The target was a YlxR domain-containing protein from Actinomycetota. Its site was a mostly helical surface with adjoining loops and a little strand, rich in arginine but with a few acidic and nonpolar side chains.

Target sequence: MNPVRTCIGCRSRSQKNVLLRIVSVDSQVVVDVNAVLPGRGAWIHPTRACFDSAVKRRAFGRAFRVSSSLDTQPLENRLNG

Starting antibody Fv: VH: QVQLVQSGAEVKKPGSSVKVSCKASGYTTSEVIFHWVRQAPGQGLEWMGEIFLEDGQPDYNQRFKGRVTITADESTSTAYMELSSLRSEDTAVYYCARVVYSGDSTEAIWGQGTLVTVSS VL: DIVMTQTPLSLSVTPGQPASISCRSSQSLKQGSRFTFLHWYLQKPGQSPQLLIYEASNRASGVPDRFSGSGSGTDFTLKISRVEAEDVGVYYCMQSKQSPFTFGQGTKLEIK

Here is the predicted structure of the unmutated complex.
Amino acid sequence: MNPVRTCIGCRSRSQKNVLLRIVSVDSQVVVDVNAVLPGRGAWIHPTRACFDSAVKRRAFGRAFRVSSSLDTQPLENRLNG
Amino acid sequence: QVQLVQSGAEVKKPGSSVKVSCKASGYTTSEVIFHWVRQAPGQGLEWMGEIFLEDGQPDYNQRFKGRVTITADESTSTAYMELSSLRSEDTAVYYCARVVYSGDSTEAIWGQGTLVTVSS
Amino acid sequence: DIVMTQTPLSLSVTPGQPASISCRSSQSLKQGSRFTFLHWYLQKPGQSPQLLIYEASNRASGVPDRFSGSGSGTDFTLKISRVEAEDVGVYYCMQSKQSPFTFGQGTKLEIK
């Protein structure tokens, strides 16, 4: 049984192995490669389309329940990398 | 292709409440945000709040001091805005707007507006 | 709150002539290098507002290419290369960078 998660970019359900787990650390959105970092996490497809949608909808702050501005560059670097 | 149809005009007394509905027709996605914006006679546009259809969570302009409640019913594609403790300065046209984000594009459509008149 | 200031507040233009509307925000509307949360709306007489330009420079679907937007940071411009009779109405800039979202005062465009 493959666990499924919802992408916060496109809102589609996908198997975890095609998604990135992301967390908020020091006001940054970082990729939790091994899915081991503590805290409220979220899941996203590693695509430009899903990243841009999440930024435009302000989905990261809502998902992590933080009111402060978040730096999304660490996640964006993993899309192009 | 998507249209927003709002409920009809209302006349209210000070101190009462009004609830305006906004129904979307046509196909919709879970990436929809409904906004409520009002316009007093001869004035500009004032943002009241929004609701994210994907999680049902509203965000409000604090200028309304908790008098505004925004809700949505995904099964009927309808958003609602309720404004309580009405005052004469709340007389305005109330608009809903639907914003959809898909990849690199943004779409927005507005309802026809609902006139709410607050008078003694 | 982010304050949006439009100039001019009123414009009277001969058909076929260009028009330019300025919008200035009290804080930067950029996020990173690729996002600018500034949008332009037109409200024609007796109608609801309609989206013209999103993210400073992208024309919404169905908007003629005589409309263009430019700017970044805090200074933005909407241009109409040749004004037509159907362009009359009130133009608003709006920021969606942070809550509460705010509009400029509006610029009324009339045909002379």
């Amino acid at each position: 049984m493959n666990p499924v998660r919802t992408c916060i970019g496109c809102r589609s359900r996908s198997q975890k192995n095609v998604l990135l787990r992301i967390v908020s650390v020091d006001s940054q959105v970082v990729v939790d490669v091994n899915a081991v970092l503590p805290g409220r996490g979220a899941w996203i497809h590693p695509t430009r389309a899903c990243f841009d949608s999440a930024v435009k909808r302000r989905a990261f702050g809502r998902a992590f329940r933080v009111s402060s501005s978040l730096d999304t560059q660490p996640l964006e670097n993993r899309l192009n990398g | 292709q998507v249209q927003l149809v709002q409920s009809g005009a209302e006349v209210k007394k000070p101190g009462s409440s009004v609830k305006v509905s906004c129904k979307a027709s046509g196909y919709t996605t879970s990436e929809v945000i409904f906004h409520w914006v009002r316009q007093a006679p001869g004035q500009g546009l004032e943002w009241m709040g929004e609701i994210f259809l994907e999680d049902g969570q509203p965000d409000y302009n604090q200028r309304f001091k908790g008098r505004v409640t925004i809700t949505a019913d995904e099964s009927t594609s309808t958003a609602y805005m309720e404004l309580s403790s009405l005052r004469s300065e709340d007389t305005a046209v109330y608009y809903c707007a639907r914003v959809v984000y898909s990849g690199d594009s943004t779409e927005a459509i507005w309802g026809q507006g609902t006139l709410v008149t607050v008078s003694s | 709150d982010i304050v949006m200031t439009q100039t001019p507040l009123s414009l009277s233009v001969t058909p076929g002539q260009p028009a330019s509307i300025s919008c200035r925000s009290s804080q930067s509307l950029k996020q990173g290098s690729r996002f600018t949360f500034l949008h332009w709306y037109l409200q024609k007489p007796g109608q609801s507002p309609q989206l013209l330009i999103y993210e400073a420079s992208n024309r919404a679907s169905g908007v003629p290419d005589r409309f263009s937007g430019s700017g970044s940071g805090t200074d933005f411009t909407l241009k109409i290369s040749r004004v037509e009779a159907e362009d009359v109405g009130v133009y608003y800039c709006m920021q969606s960078k942070q809550s509460p979202f705010t509009f400029g005062q509006g610029t009324k465009l009339e045909i002379k």

Every structure and binding effect here was computed, so each is a plausible guess rather than a measurement. Numbering is sequential along each chain; binder residues are marked VH or VL, and unmarked residues are the target's.

## Design 1

VH Glu31→Asp/VL Gln98→Glu changed a CDR-H1 residue resting on Cys10 and a CDR-L3 residue with no lasting target contact. Upon mutation, the complex was predicted to form about as readily, so the start remained the current lead. The shorter VH Asp31 only grazed Arg11 and Arg57, and VL Glu98 found no partner.

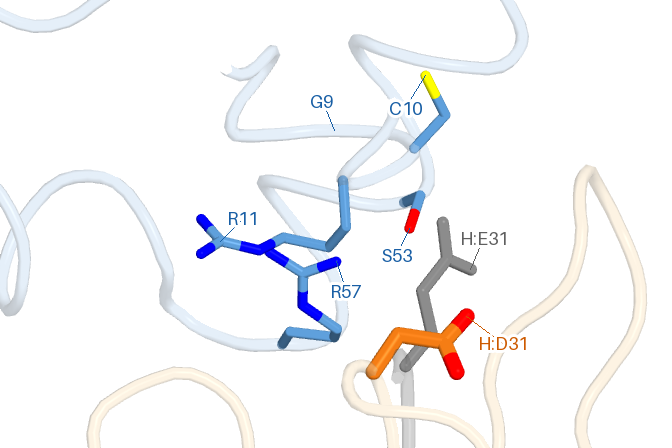
VH Glu31→Asp, old side chain gray and new orange, with target Cys10, Arg11 and Arg57 in blue. Dashes in these pictures mark polar contacts in a single prediction; the text goes by what most predictions agree on, which may be fewer bonds.

## Design 2

VL Phe35→Tyr added a hydroxyl to a CDR-L1 ring lying against Phe51, Asp52, Val55 and Lys56. The mutation was likely neutral for binding. Tyrosine hydrogen-bonded to Arg48 and Asp52 but left Lys56, perhaps an even trade.

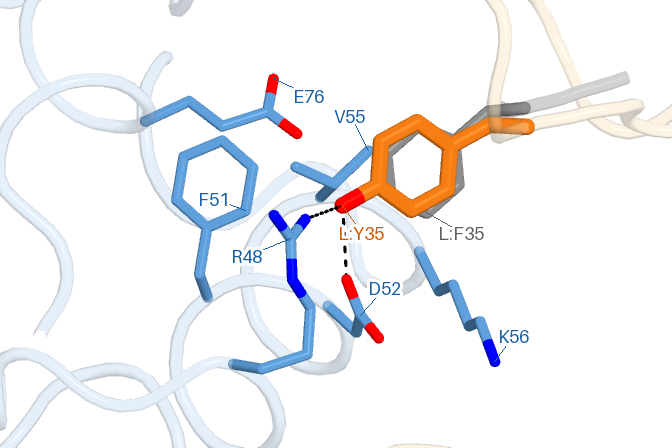
VL Phe35→Tyr with Arg48, Phe51, Asp52, Val55 and Lys56.

## Design 3

VH Glu50→Trp/VH Tyr101→Arg replaced a CDR-H2 acid paired with Arg58 and a CDR-H3 ring against Lys56 and Arg57. With both introduced, binding was predicted to weaken greatly. The binder could not be placed reliably, leaving no contacts to interpret, though removing an acid and adding a base plausibly suited this positive surface poorly.

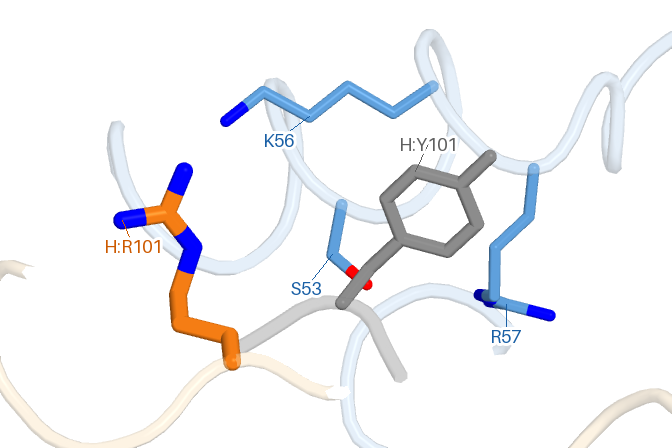
VH Tyr101→Arg, overlaid on the earlier pose, with Ser53, Lys56 and Arg57.

## Design 4

VH Tyr101→Glu/VL Phe35→Met removed two rings, one against Lys56 and Arg57, the other against Phe51, Asp52, Val55 and Lys56. This variant was modelled as a far weaker binder than the current lead. Its pose was uncertain; lost packing may have outweighed the complementary charge, but neither mutation could be blamed alone.

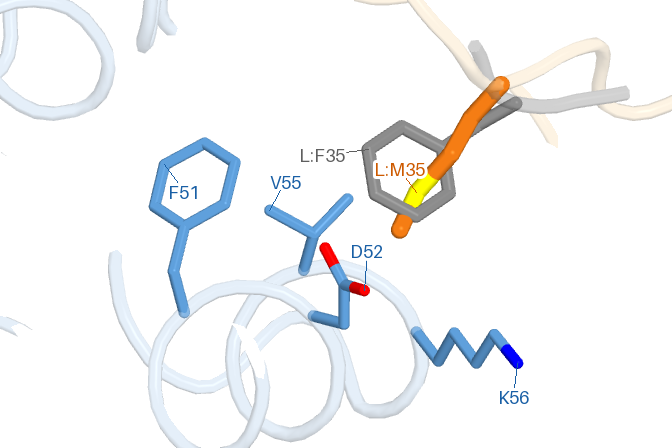
VL Phe35→Met with Phe51, Asp52, Val55 and Lys56.

## Design 5

VH Asp55→Gln/VL Ser96→Phe altered a CDR-H2 acid bridged to Arg62 and a CDR-L3 serine brushing Arg58. With these made, binding was likely to be poorer. Both new side chains merely skimmed those arginines, and the salt bridges from VH Glu54 to Arg57 and VL Arg34 to Glu76 also disappeared. Lost charge pairing was a plausible cause.

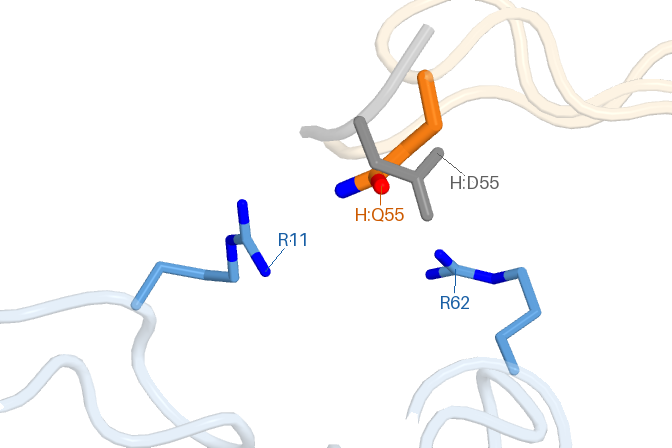
VH Asp55→Gln with Arg11 and Arg62.

## Design 6

VH Glu31→Asp/VH Glu54→Gln shortened the residue on Cys10 and neutralized a CDR-H2 acid bridging Arg11 and Arg57. Upon mutation, the modelled complex formed about as readily. VH Gln54 held Arg11 by a hydrogen bond, while VH Asp31 made little contact. New salt bridges from VH Glu50 to Arg62 and VH Asp59 to Arg58 may have compensated.

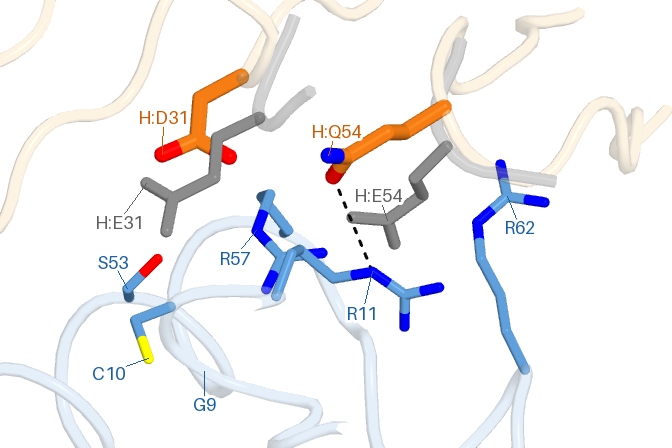
VH Glu31→Asp/VH Glu54→Gln with Cys10, Arg11, Arg57 and Arg62.

## Design 7

VH Glu31→Leu made the residue on Cys10 nonpolar. It was likely very beneficial for binding, and this design became the current lead. Leucine lay against Arg11 and Arg57, although VH Glu54 lost its salt bridge to Arg11. Arginine offers a hydrocarbon stem as well as a charge, and leucine probably exploited that surface.

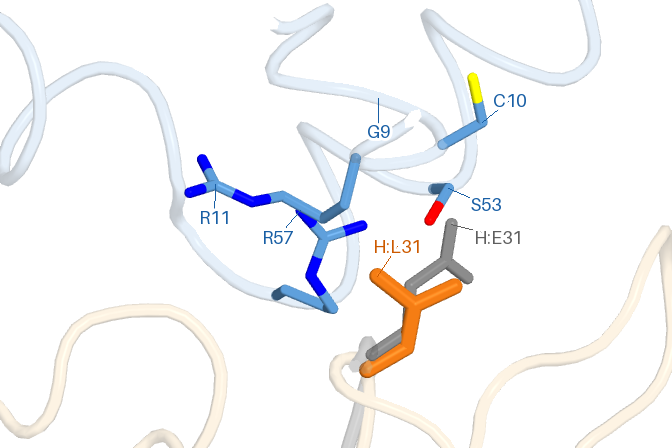
VH Glu31→Leu with Cys10, Arg11 and Arg57.

## Design 8

VL Glu55→Trp/VL Ser96→Asp replaced the CDR-L2 acid paired with Lys56 and the serine near Arg58. Once they were introduced, predicted binding weakened. Tryptophan leaned on Lys56 and aspartate bridged to Arg58, while VH Ile33 lost Arg57 and VL Phe35 lost Phe51. The new ion pair apparently did not repay the lost lysine bridge and packing.

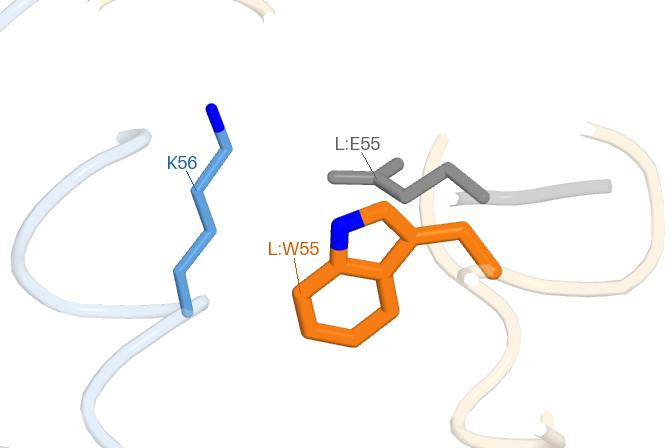
VL Glu55→Trp with Lys56.

## Design 9

VH Leu31→Glu/VH Ile33→Tyr changed two CDR-H1 residues touching Arg57, the leucine also touching Arg11. The variant was a stronger predicted binder and became the current lead. In a shifted pose, VH Glu31 bridged Arg11 and Arg57, while VH Tyr33 lay against Arg58 and Arg62 and hydrogen-bonded to Arg62 and the Arg57 backbone.

This sequence differed from the start only by the tyrosine, which therefore accounted for its advantage over the start. Whether glutamate or leucine was the better companion went untested.

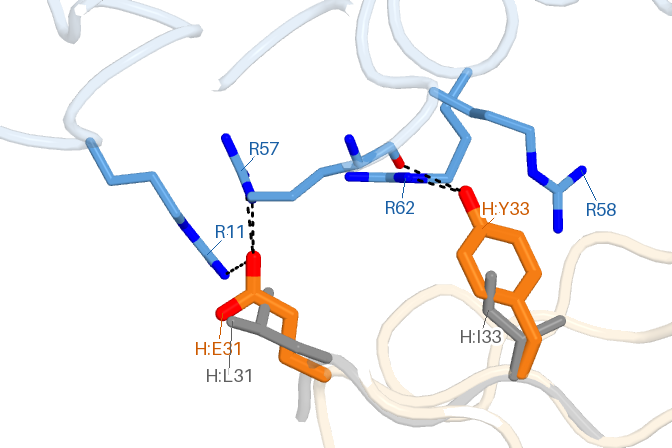
VH Leu31→Glu/VH Ile33→Tyr with Arg11, Arg57, Arg58 and Arg62, the old binder overlaid on the new pose.

## Design 10

VH Phe52→Glu/VH Asp59→Tyr changed a CDR-H2 ring on Arg62 and an acid just reaching Ser67. With both made, binding was likely to be much poorer. VH Glu52 bridged Arg11 and Arg62, and VH Tyr59 met Arg62 and Ser67. However, VH Tyr33 lost its Arg58 packing and Arg62 hydrogen bond, suggesting that extra salt bridges could not replace well-seated rings.

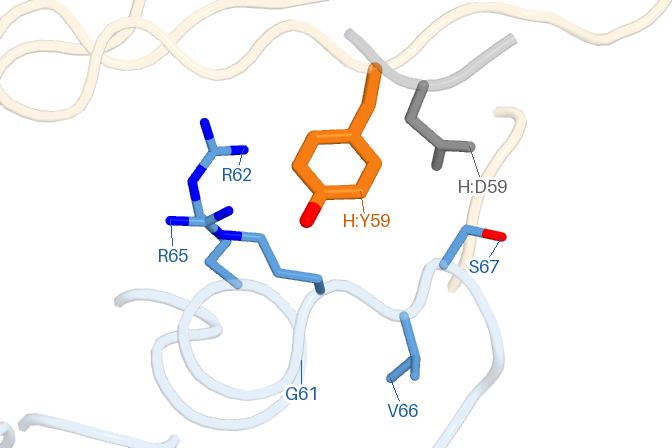
VH Asp59→Tyr with Arg62, Arg65 and Ser67.

## Design 11

VL Ser33→Ile replaced a CDR-L1 serine that hydrogen-bonded to Glu76 through both backbone and hydroxyl. Upon mutation, the complex was predicted to form less readily. Isoleucine kept the backbone bond but set hydrocarbon against the acid, probably a poor substitute for a hydrogen-bond donor.

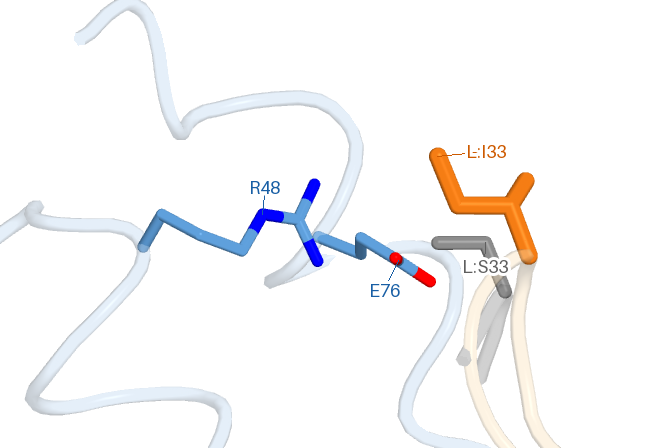
VL Ser33→Ile with Arg48 and Glu76.

## Design 12

VH Thr106→Ile removed a CDR-H3 hydroxyl hydrogen-bonded to Lys56. Relative to the current lead, it was likely detrimental to binding. Isoleucine scarcely reached the lysine, and a new backbone bond from VH Asp104 to Lys56 seemingly failed to cover the loss.

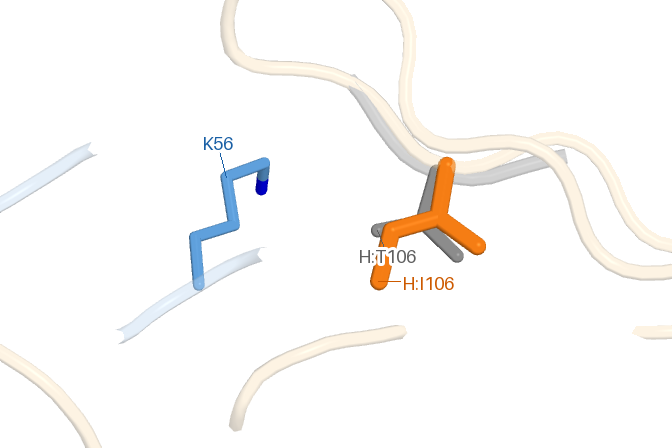
VH Thr106→Ile with Lys56.

## Design 13

VH Pro58→Thr/VH Gly103→Asp changed a CDR-H2 proline without stable target contact and a CDR-H3 glycine grazing Lys56. With these introduced, predicted binding improved, and both were carried forward. VH Asp103 hydrogen-bonded to Ser53 and bridged to Arg57. VH Thr58 stayed off the target, but neighbouring VH Gln57 engaged Arg62. The new charge pair, a relaxed CDR-H2 or both could have helped.

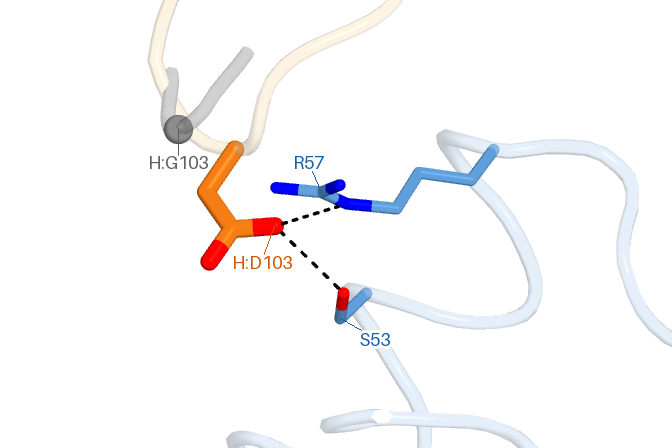
VH Gly103→Asp with Ser53 and Arg57.

## Design 14

VH Ser102→Arg/VL Ala56→Val altered a CDR-H3 residue whose backbone bonded to Lys56 and a CDR-L2 residue with no persistent contact. The variant was computed to bind about as well as the current lead. The backbone bond survived, needing no particular side chain, and valine remained uninvolved.

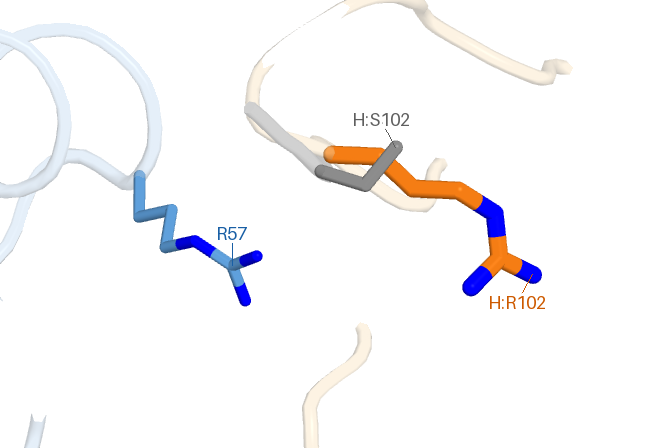
VH Ser102→Arg with Arg57.

## Design 15

VH Tyr101→Leu/VH Ser102→Asp replaced the ring now spanning Lys56, Arg57 and Arg58, and the serine bonded to Lys56. With both made, binding was likely to be comparable. Leucine covered the same residues and aspartate kept the backbone bond, suggesting that nonpolar bulk mattered more than aromaticity at VH position 101.

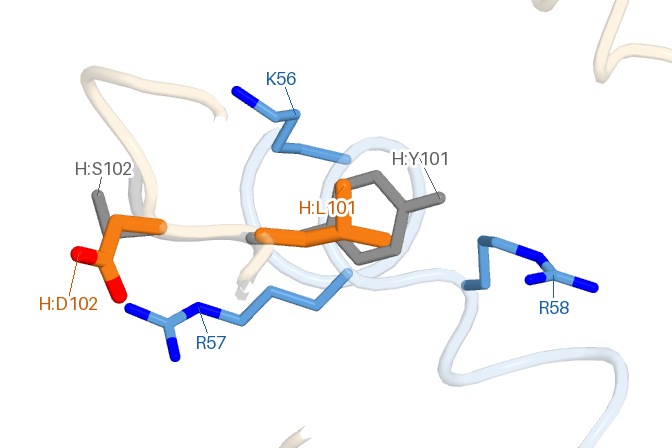
VH Tyr101→Leu/VH Ser102→Asp with Lys56, Arg57 and Arg58.

## Design 16

VL Ser33→Asn/VL Arg34→Lys changed the donor to Glu76 and an arginine that bridged Asp52 while close to the like-charged Arg48. Upon mutation, the complex was expected to form about as readily. Asparagine preserved the Glu76 hydrogen bonds and lysine the Asp52 bridge, so the useful chemistry seemed intact.

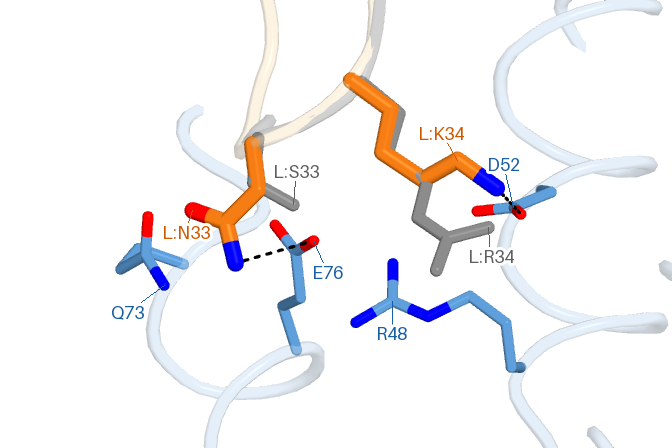
VL Ser33→Asn/VL Arg34→Lys with Arg48, Asp52 and Glu76.

## Design 17

VH Tyr33→His shrank the ring that rested on Arg58 and hydrogen-bonded to Arg62. It was likely very detrimental to binding. Histidine settled on Arg57 instead, VH Tyr101 lost Arg58, and VH Asp103 lost its bonds to Ser53 and Arg57. Tyrosine's reach probably helped seat CDR-H3 as well.

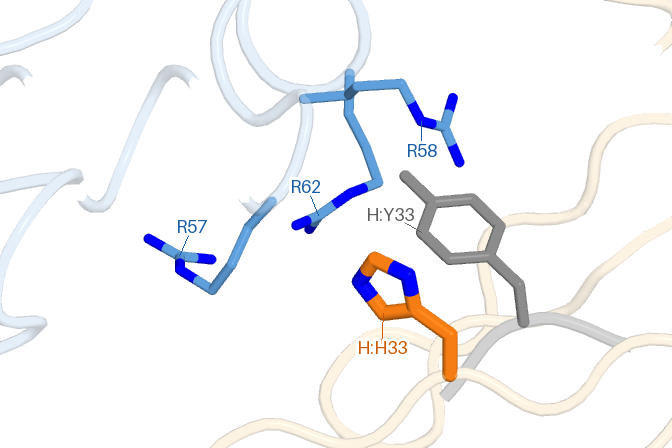
VH Tyr33→His with Arg57, Arg58 and Arg62.

## The overall lead and the target's preferences

Design 13 ranked best, with far better predicted binding than the start and a confidently modelled interface. It differed from the start by VH Ile33→Tyr/VH Pro58→Thr/VH Gly103→Asp.

Final Fv: VH: QVQLVQSGAEVKKPGSSVKVSCKASGYTTSEVYFHWVRQAPGQGLEWMGEIFLEDGQTDYNQRFKGRVTITADESTSTAYMELSSLRSEDTAVYYCARVVYSDDSTEAIWGQGTLVTVSS VL: DIVMTQTPLSLSVTPGQPASISCRSSQSLKQGSRFTFLHWYLQKPGQSPQLLIYEASNRASGVPDRFSGSGSGTDFTLKISRVEAEDVGVYYCMQSKQSPFTFGQGTKLEIK

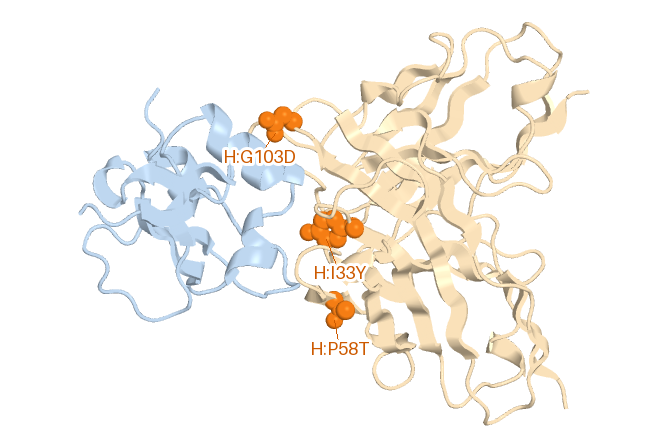
The final complex, target pale blue and binder pale orange, with side chains differing from the start as orange spheres.

The predictions favored a binder that met the basic patch with both packing and charge. Tyrosine at VH 33, against Arg58 and Arg62, had the clearest support. Beside it, VH Phe52 covered Arg62, and tyrosine or leucine at VH 101 covered Lys56 through Arg58. Acids surrounded this core: VH Glu31 and VH Glu54 at Arg11, VH Glu31 and VH Asp103 at Arg57, VH Glu50 at Arg58, and VL Glu55 at Lys56. Leucine also served at VH 31 alongside VH Ile33.

Further out, the models favored a hydroxyl at VH 106 for Lys56 and a small hydrogen-bond donor at VL 33 for Glu76. They accepted arginine or lysine at VL 34 for Asp52, and phenylalanine or tyrosine at VL 35 over Val55. They disfavored making the hydrogen-bonding positions nonpolar, shortening VH Tyr33 to histidine and, on the evidence of paired mutations only, removing the acids at VH 50, VH 55 or VL 55 or trading packed rings for charged side chains.